A binder for this site on the Hpt domain-containing protein of a Lachnospiraceae bacterium has to satisfy several kinds of chemistry at once. Aromatic and aliphatic side chains lie beside aspartates and serines, and glycines leave stretches of helix with little to offer but backbone. The problem is to cover the nonpolar surface without depriving polar groups of partners.

The target sequence is: MSDRLFRESDGIDEDTCLSMYDNSYDFYKLVLESFMNDMEKAVNGMKEHFAAEDAENYRIFVHGLKGVGGSAGATHLVEMATQSNALIKEGKWEEAAKFHEPIINELERLREIIPERIRSHTGQ

The starting design, a 68-residue minibinder, is: SIRARIERLEREAAERGEDPEQYSFLGRMPPESEDALERIARNLADAGHPAQAVRVYQAILERREAAR

Structure prediction before any mutation:
Amino acid sequence: MSDRLFRESDGIDEDTCLSMYDNSYDFYKLVLESFMNDMEKAVNGMKEHFAAEDAENYRIFVHGLKGVGGSAGATHLVEMATQSNALIKEGKWEEAAKFHEPIINELERLREIIPERIRSHTGQ
Amino acid sequence: SIRARIERLEREAAERGEDPEQYSFLGRMPPESEDALERIARNLADAGHPAQAVRVYQAILERREAAR
């Protein structure tokens, strides 16, 4: 059995990511470290533009989460960000706004989990 | 050719509103063989990540240029 980075309960699609990255944990950890920075920027940008009800600039951050989240295997985050982004593009800000708190909560959950999993992974 | 793949993937990324420059960290990867980088780029493209795939293909070309 290989020594996995994430637990099943973490909600990260590790198998798909390793398949993409030629089974390189070094490469995957680099992606995850960059994802940490992107999540921090997204939390700050989303909170700012949510408070201002600036749907257009809010969408820029949510759209970015689709791409970077997919690269990291954060499937639940990507699902929510995809729905919110689509609703904003349709002009349905009030419906899209319902995803704000769940997305922020998922970002904060992942920001707690990911560094711990990287530190505890065998091969340090 | 890698340039032809980049051109197709750039169009796909643009259709999605995605910018390969946002993934510049992929150009600073640990030493992977060129064969491994090409596999990663193809896998990213196949998984629907064209902007990321472009950045990895560009890294291959940059390494070839630096080796001359």
């Amino acid at each position: 059995m290989s020594d996995r980075l994430f637990r099943e309960s973490d909600g990260i699609d590790e198998d798909t990511c390793l398949s993409m990255y030629d089974n390189s944990y070094d490469f995957y950890k680099l992606v995850l470290e960059s994802f940490m920075n992107d999540m921090e920027k997204a939390v700050n940008g989303m909170k700012e533009h949510f408070a201002a009800e600036d749907a257009e600039n809010y969408r820029i951050f949510v759209h970015g989460l689709k791409g970077v989240g997919g690269s990291a295997g954060a499937t639940h985050l990507v699902e929510m960000a995809t729905q919110s982004n689509a609703l904003i593009k349709e002009g349905k800000w009030e419906e899209a706004a319902k995803f704000h708190e769940p997305i922020i909560n998922e970002l904060e959950r992942l920001r707690e989990i990911i560094p711990e999993r990287i530190r505890s992974h065998t091969g340090q | 050719s890698i340039r032809a793949r980049i051109e197709r993937l750039e169009r796909e990324a643009a259709e999605r509103g995605e910018d390969p420059e946002q993934y510049s960290f992929l150009g600073r990867m640990p030493p992977e063989s060129e064969d491994a980088l090409e596999r990663i780029a193809r896998n990213l493209a196949d998984a629907g990540h064209p902007a990321q795939a472009v950045r990895v293909y560009q890294a291959i070309l940059e390494r070839r240029e630096a080796a001359r």

At the outset, the binder's third helix lies against target residues 19 to 22 and F27. Its second helix and the following loop reach the target's F27, L30, V31, S34 and V68, while the end of its first helix and the start of its fourth meet the stretch from H63 to S71. All structures and effects on binding described here are computed, not measured. Mutations are always in the binder, and each mutant is compared with the template, the best design up to that point.

R39->H is predicted to destabilize the complex severely. In the template, this third-helix arginine lies against the target's loop residue D22 and forms a salt bridge with it. Histidine is shorter and mostly uncharged, so it probably cannot replace that pairing, and the mutant has no reliable docked structure.

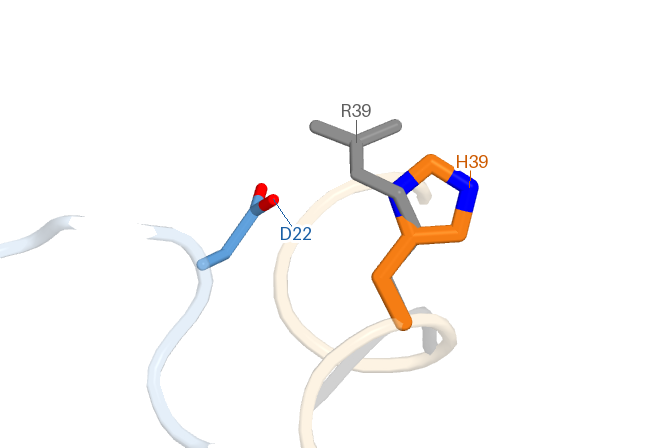
R39->H beside target D22, with the old side chain in gray, the new one in orange and the target in blue. The close-ups each come from a single predicted structure, whose polar contacts are dashed; the text counts only contacts that most of the models share.

The calculation strongly disfavors L26->N+P30->R+I40->E. The original side chains are all nonpolar: L26 rests on the target's F27, P30 on its L30, and I40 on its Y21, D22 and F27. No convincing arrangement emerges for the mutant. Polar groups on this oily patch, including a carboxylate near D22, are a plausible cause, but the blame cannot be divided among them.

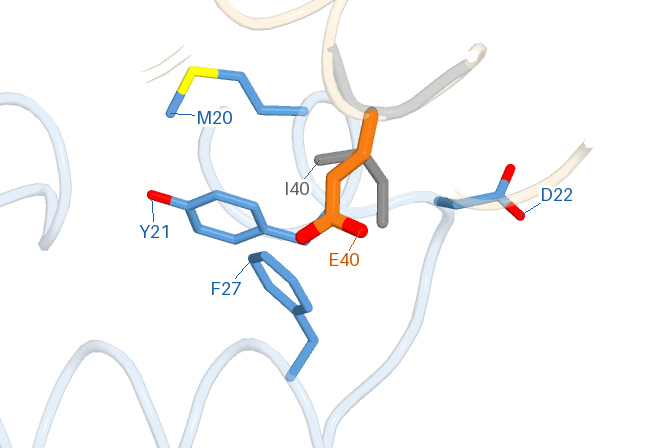
I40->E laid onto the template's pose, with target M20, Y21, D22 and F27.

E18->R+R39->H+I40->T is predicted to be harmful. The new loop arginine packs against the target's H63 and K66 and hydrogen-bonds to the H63 backbone, but brings its charge close to that of K66. H39 touches D22 without a salt bridge, T40 keeps target Y21 and F27 but loses D22, and binder N43 and Q52 give up hydrogen bonds to the target's backbone. The setback is smaller than with R39->H alone, so the accompanying mutations may partly compensate.

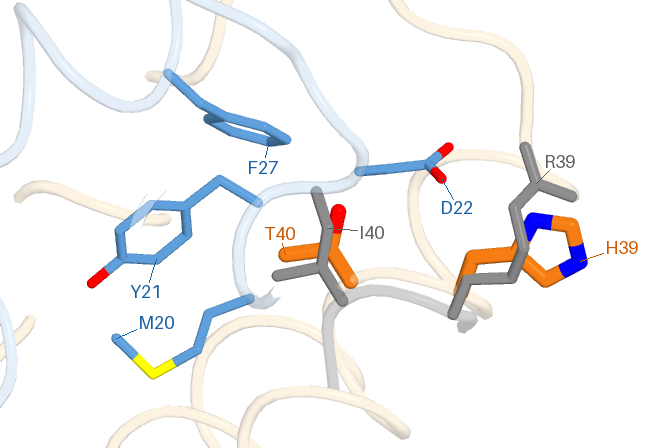
I40->T and R39->H with target M20, Y21, D22 and F27.

Although it keeps every position hydrophobic, F25->M+I40->L+L44->V is predicted to be very damaging. In the template, F25 covers the target's V31 and S34, while I40 and L44 both meet its Y21. The mutant cannot be placed with confidence. Side-chain shape may therefore matter as well as hydrophobicity, though no single mutation is isolated here.

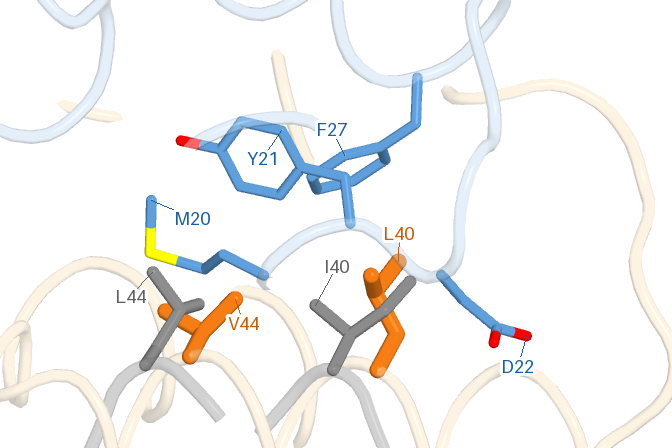
I40->L and L44->V with target M20, Y21, D22 and F27.

M29->L+E32->S+R39->Y is heavily disfavored by the calculation. It alters the loop methionine lying on target F27 and L30, the glutamate that hydrogen-bonds to target S24, and the arginine paired with D22. Again the docking is uncertain. Losing the salt bridge could be explanation enough, so little can be inferred about the loop mutations.

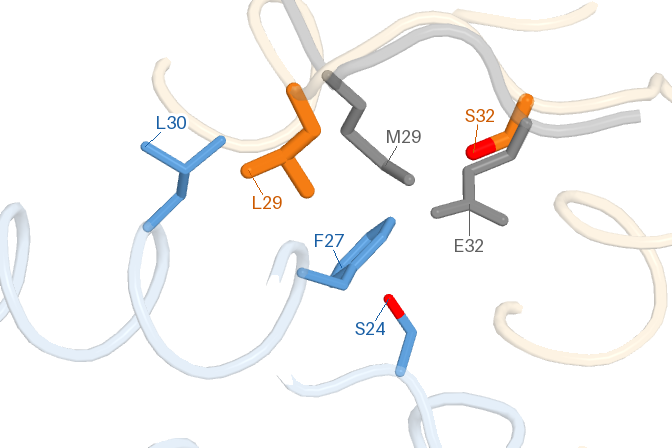
M29->L and E32->S with target S24, F27 and L30.

F25->E is predicted to be tolerated, with no clear gain. Glutamate at this second-helix position still touches the target's S34 but gives up the ring's contact with V31. That such a drastic chemical change passes unpenalized suggests a peripheral position. The starting design remains the template.

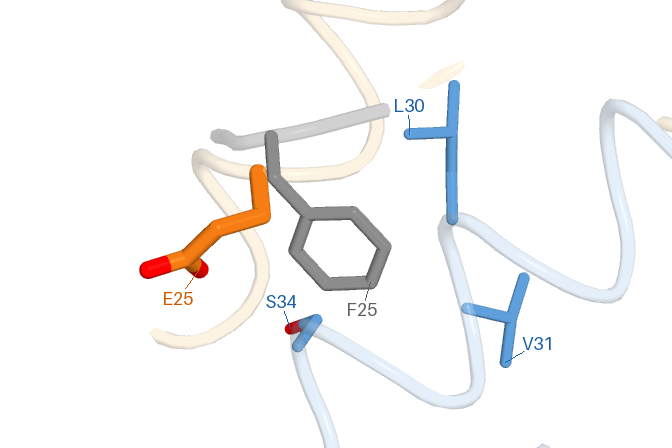
F25->E with target L30, V31 and S34.

E18->Y is predicted to stabilize the complex. The glutamate, in the loop after the first helix, only grazes the target's H63, whereas tyrosine packs against both H63 and G67. A glycine leaves the helix surface open, and a flat ring is probably well suited to covering it. This mutant becomes the template.

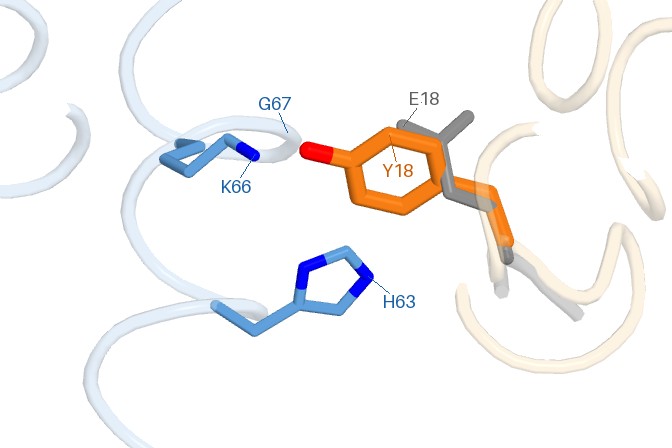
E18->Y with target H63, K66 and G67.

The calculation disfavors Y18->Q by a wide margin. Glutamine keeps no lasting contact with the target, so the packing on H63 and G67 disappears. This supports a role for the ring, although the contacts do not explain why the penalty is so large when the original glutamate also made little contact.

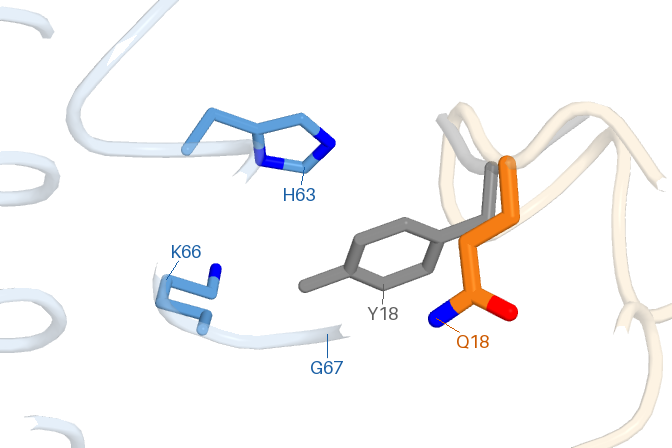
Y18->Q with target H63, K66 and G67.

R16->H is predicted to be harmless, but no more than that. This residue, at the end of the first helix, hydrogen-bonds to the target's H63 through its own backbone, and histidine preserves the bond. The side chain thus seems to matter little. Binder Y18 gains a hydrogen bond to the H63 backbone without evident benefit, and R16 stays.

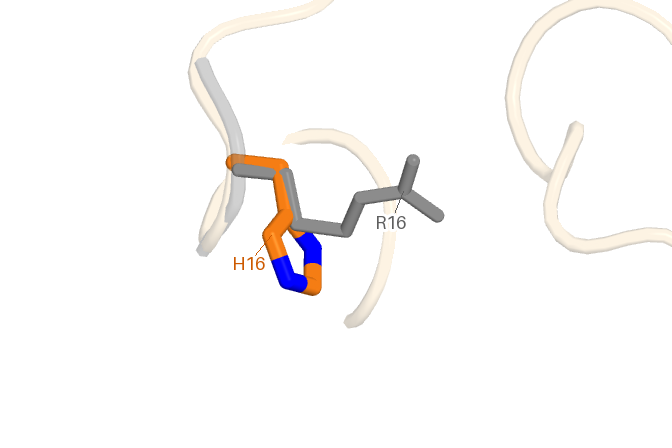
R16->H, with no target residue near enough to be drawn.

The calculation is likewise indifferent to H49->R. Either side chain, in the loop between the third and fourth helices, packs on the target's M20 and G70, arginine presumably using its aliphatic stem. Binder Q52 loses its hydrogen bond to the G67 backbone at no apparent cost. The template keeps H49.

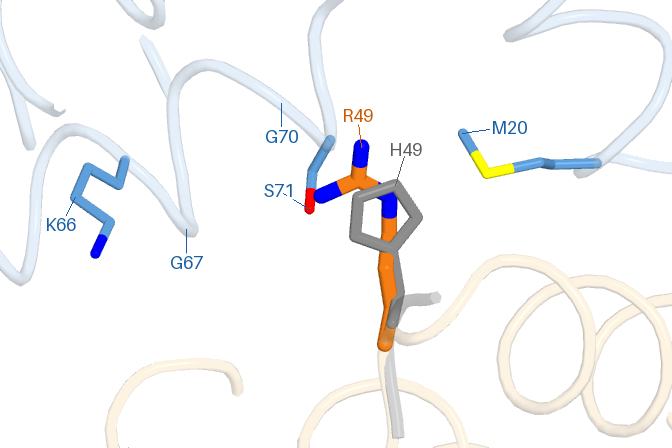
H49->R with target M20, K66, G67, G70 and S71.

For N43->V, the predicted damage is severe. From the third helix, the asparagine hydrogen-bonds to the backbone of target S19 and M20 and also packs on M20. Valine has no polar side-chain atoms and is less comfortable in a helix, and no credible docked structure results. The amide probably fixes the position of this helix on the target.

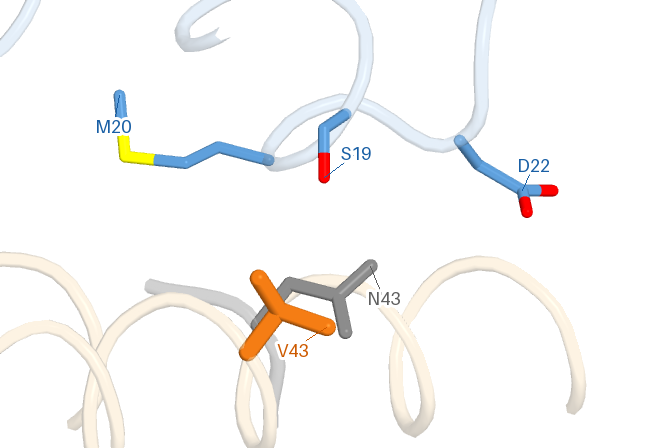
N43->V with target S19, M20 and D22.

E32->Y is predicted to destabilize the complex. Like the glutamate, the tyrosine packs on the target's F27, but it trades the hydrogen bond to S24 for one to the F27 backbone. Binder Q52 also goes from hydrogen-bonding with target S71 to merely touching it. A carboxylate directed at S24 seems to serve this loop better than a bulky ring.

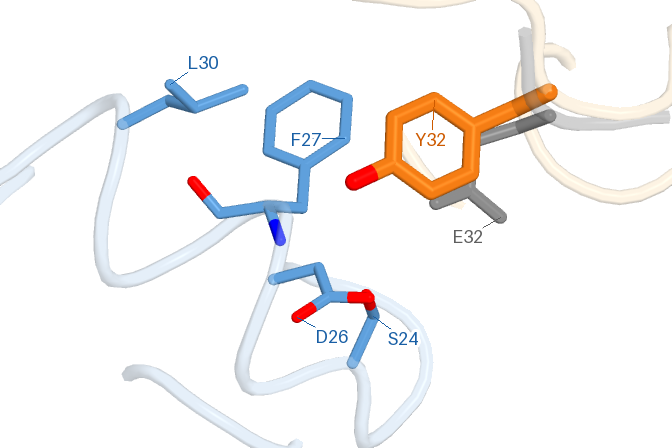
E32->Y with target S24, D26, F27 and L30.

Q52->L is favored by the calculation. This fourth-helix position surrenders hydrogen bonds to the target's G67 backbone and S71, and packs against its Y21 instead. Binder Q22 also gains contact with target V68, and binder F25 with target L30, although E32 now sits near the like charge of target D26. Hydrogen bonds must repay the cost of shedding water, and here nonpolar packing appears to be the better bargain. The template now carries Y18 and L52.

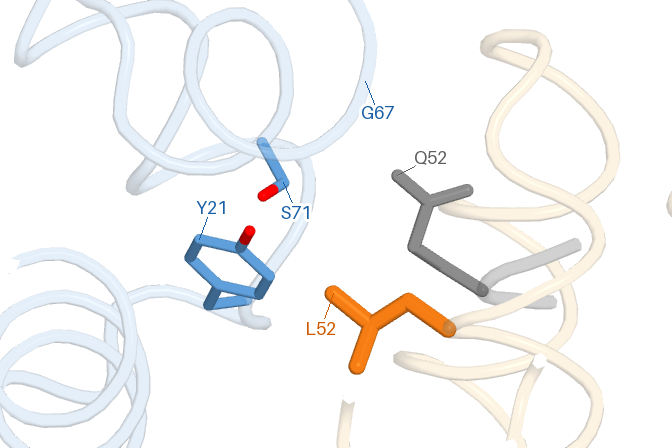
Q52->L with target Y21, G67 and S71.

E32->D is predicted to be neutral. The shorter acid keeps the hydrogen bond to target S24 and avoids the close approach to D26, on which binder P31 now packs. These apparent improvements bring no clear advantage, and the template is unchanged.

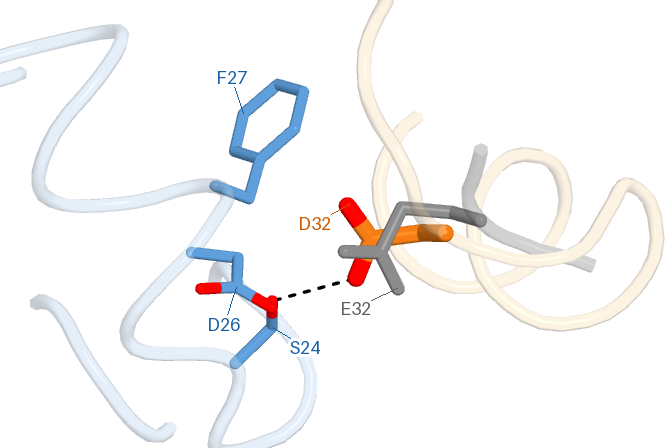
E32->D with target S24, D26 and F27.

R39->E is predicted to be highly damaging. The salt bridge is gone, and the glutamate scarcely reaches the target's D22, whose charge it now shares. Other contacts fail too: binder I40 with D22, binder Q22 with V68, and the R16 backbone with H63. Together with the histidine and tyrosine mutants, this points to a need for a long, positively charged side chain.

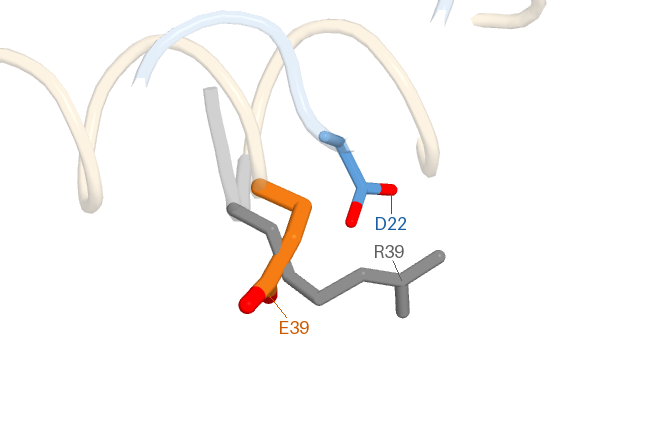
R39->E with target D22.

The calculation disfavors V56->F. Valine, in the fourth helix, packs on the target's F27, and phenylalanine reaches Y21 as well. However, binder P30 loses target L30, and E32 loses its hydrogen bond to S24. The larger ring may crowd the interface and displace that loop.

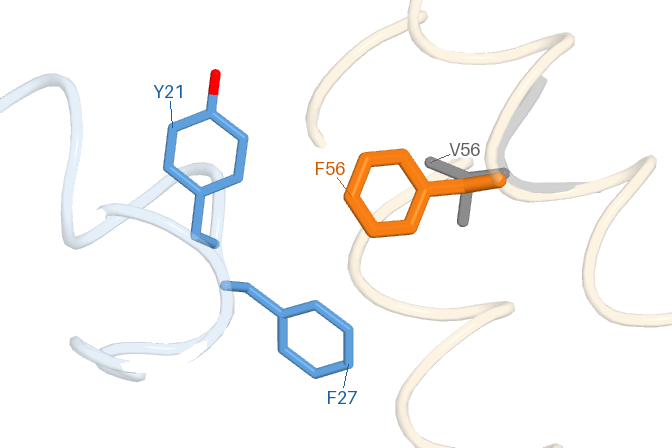
V56->F with target Y21 and F27.

R28->I+E32->D+A47->R is predicted to be advantageous. Loop position 28 has no persistent target contact with either side chain. D32 behaves as before, holding target S24 and avoiding D26, which binder P31 again touches. In the third helix, R47 keeps the alanine's packing on target M20 and adds a hydrogen bond to S19. Since E32->D alone changes little, that bond is an attractive explanation, but A47->R is never tested separately. All three mutations are carried forward.

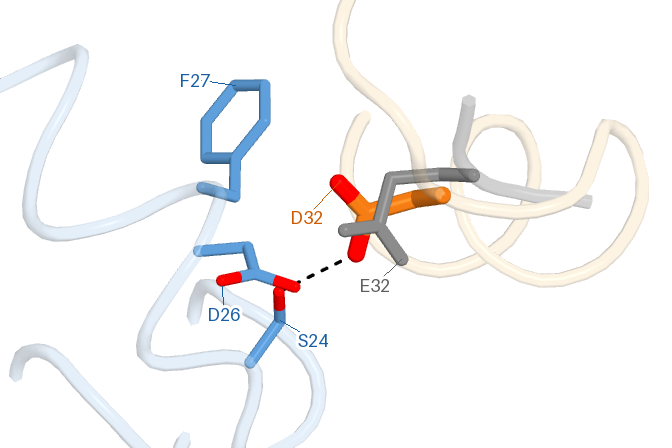
E32->D, as part of the triple mutant, with target S24, D26 and F27.

This mutant is the best design overall. It differs from the start by E18->Y+R28->I+E32->D+A47->R+Q52->L, is strongly favored over it by the calculation, and has a confidently modelled interface.

Its sequence is: SIRARIERLEREAAERGYDPEQYSFLGIMPPDSEDALERIARNLADRGHPALAVRVYQAILERREAAR

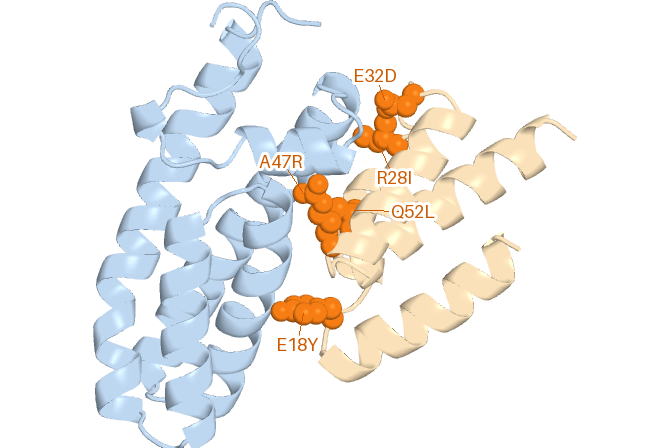
The final complex, with the target in pale blue, the binder in pale orange and the side chains that differ from the start as orange spheres.

The predictions favor a binder that covers the target's M20, Y21 and F27 with closely fitting nonpolar side chains and anchors itself beside them with precise polar contacts. Binder I40, L44, L52 and V56 supply much of the packing, with leucine preferred to glutamine at 52 and valine to phenylalanine at 56. The clearest polar requirements are R39, paired with target D22, and N43, bonded to the backbone of target S19 and M20. An aromatic ring at binder position 18 suits the surface at H63 and G67. An acid of either length at 32 suits target S24, and arginine at 47 may add a useful bond to S19. Binder positions 16, 25 and 49 accept the single substitutions tried.

The same predictions argue against removing or reversing the charge at 39, replacing the amide at 43 with a nonpolar group, losing the ring at 18, and putting bulky aromatics at 32 or 56. They also suggest caution in changing the polarity or shape of the residues around 40 and 44, though that evidence comes only from combined mutations.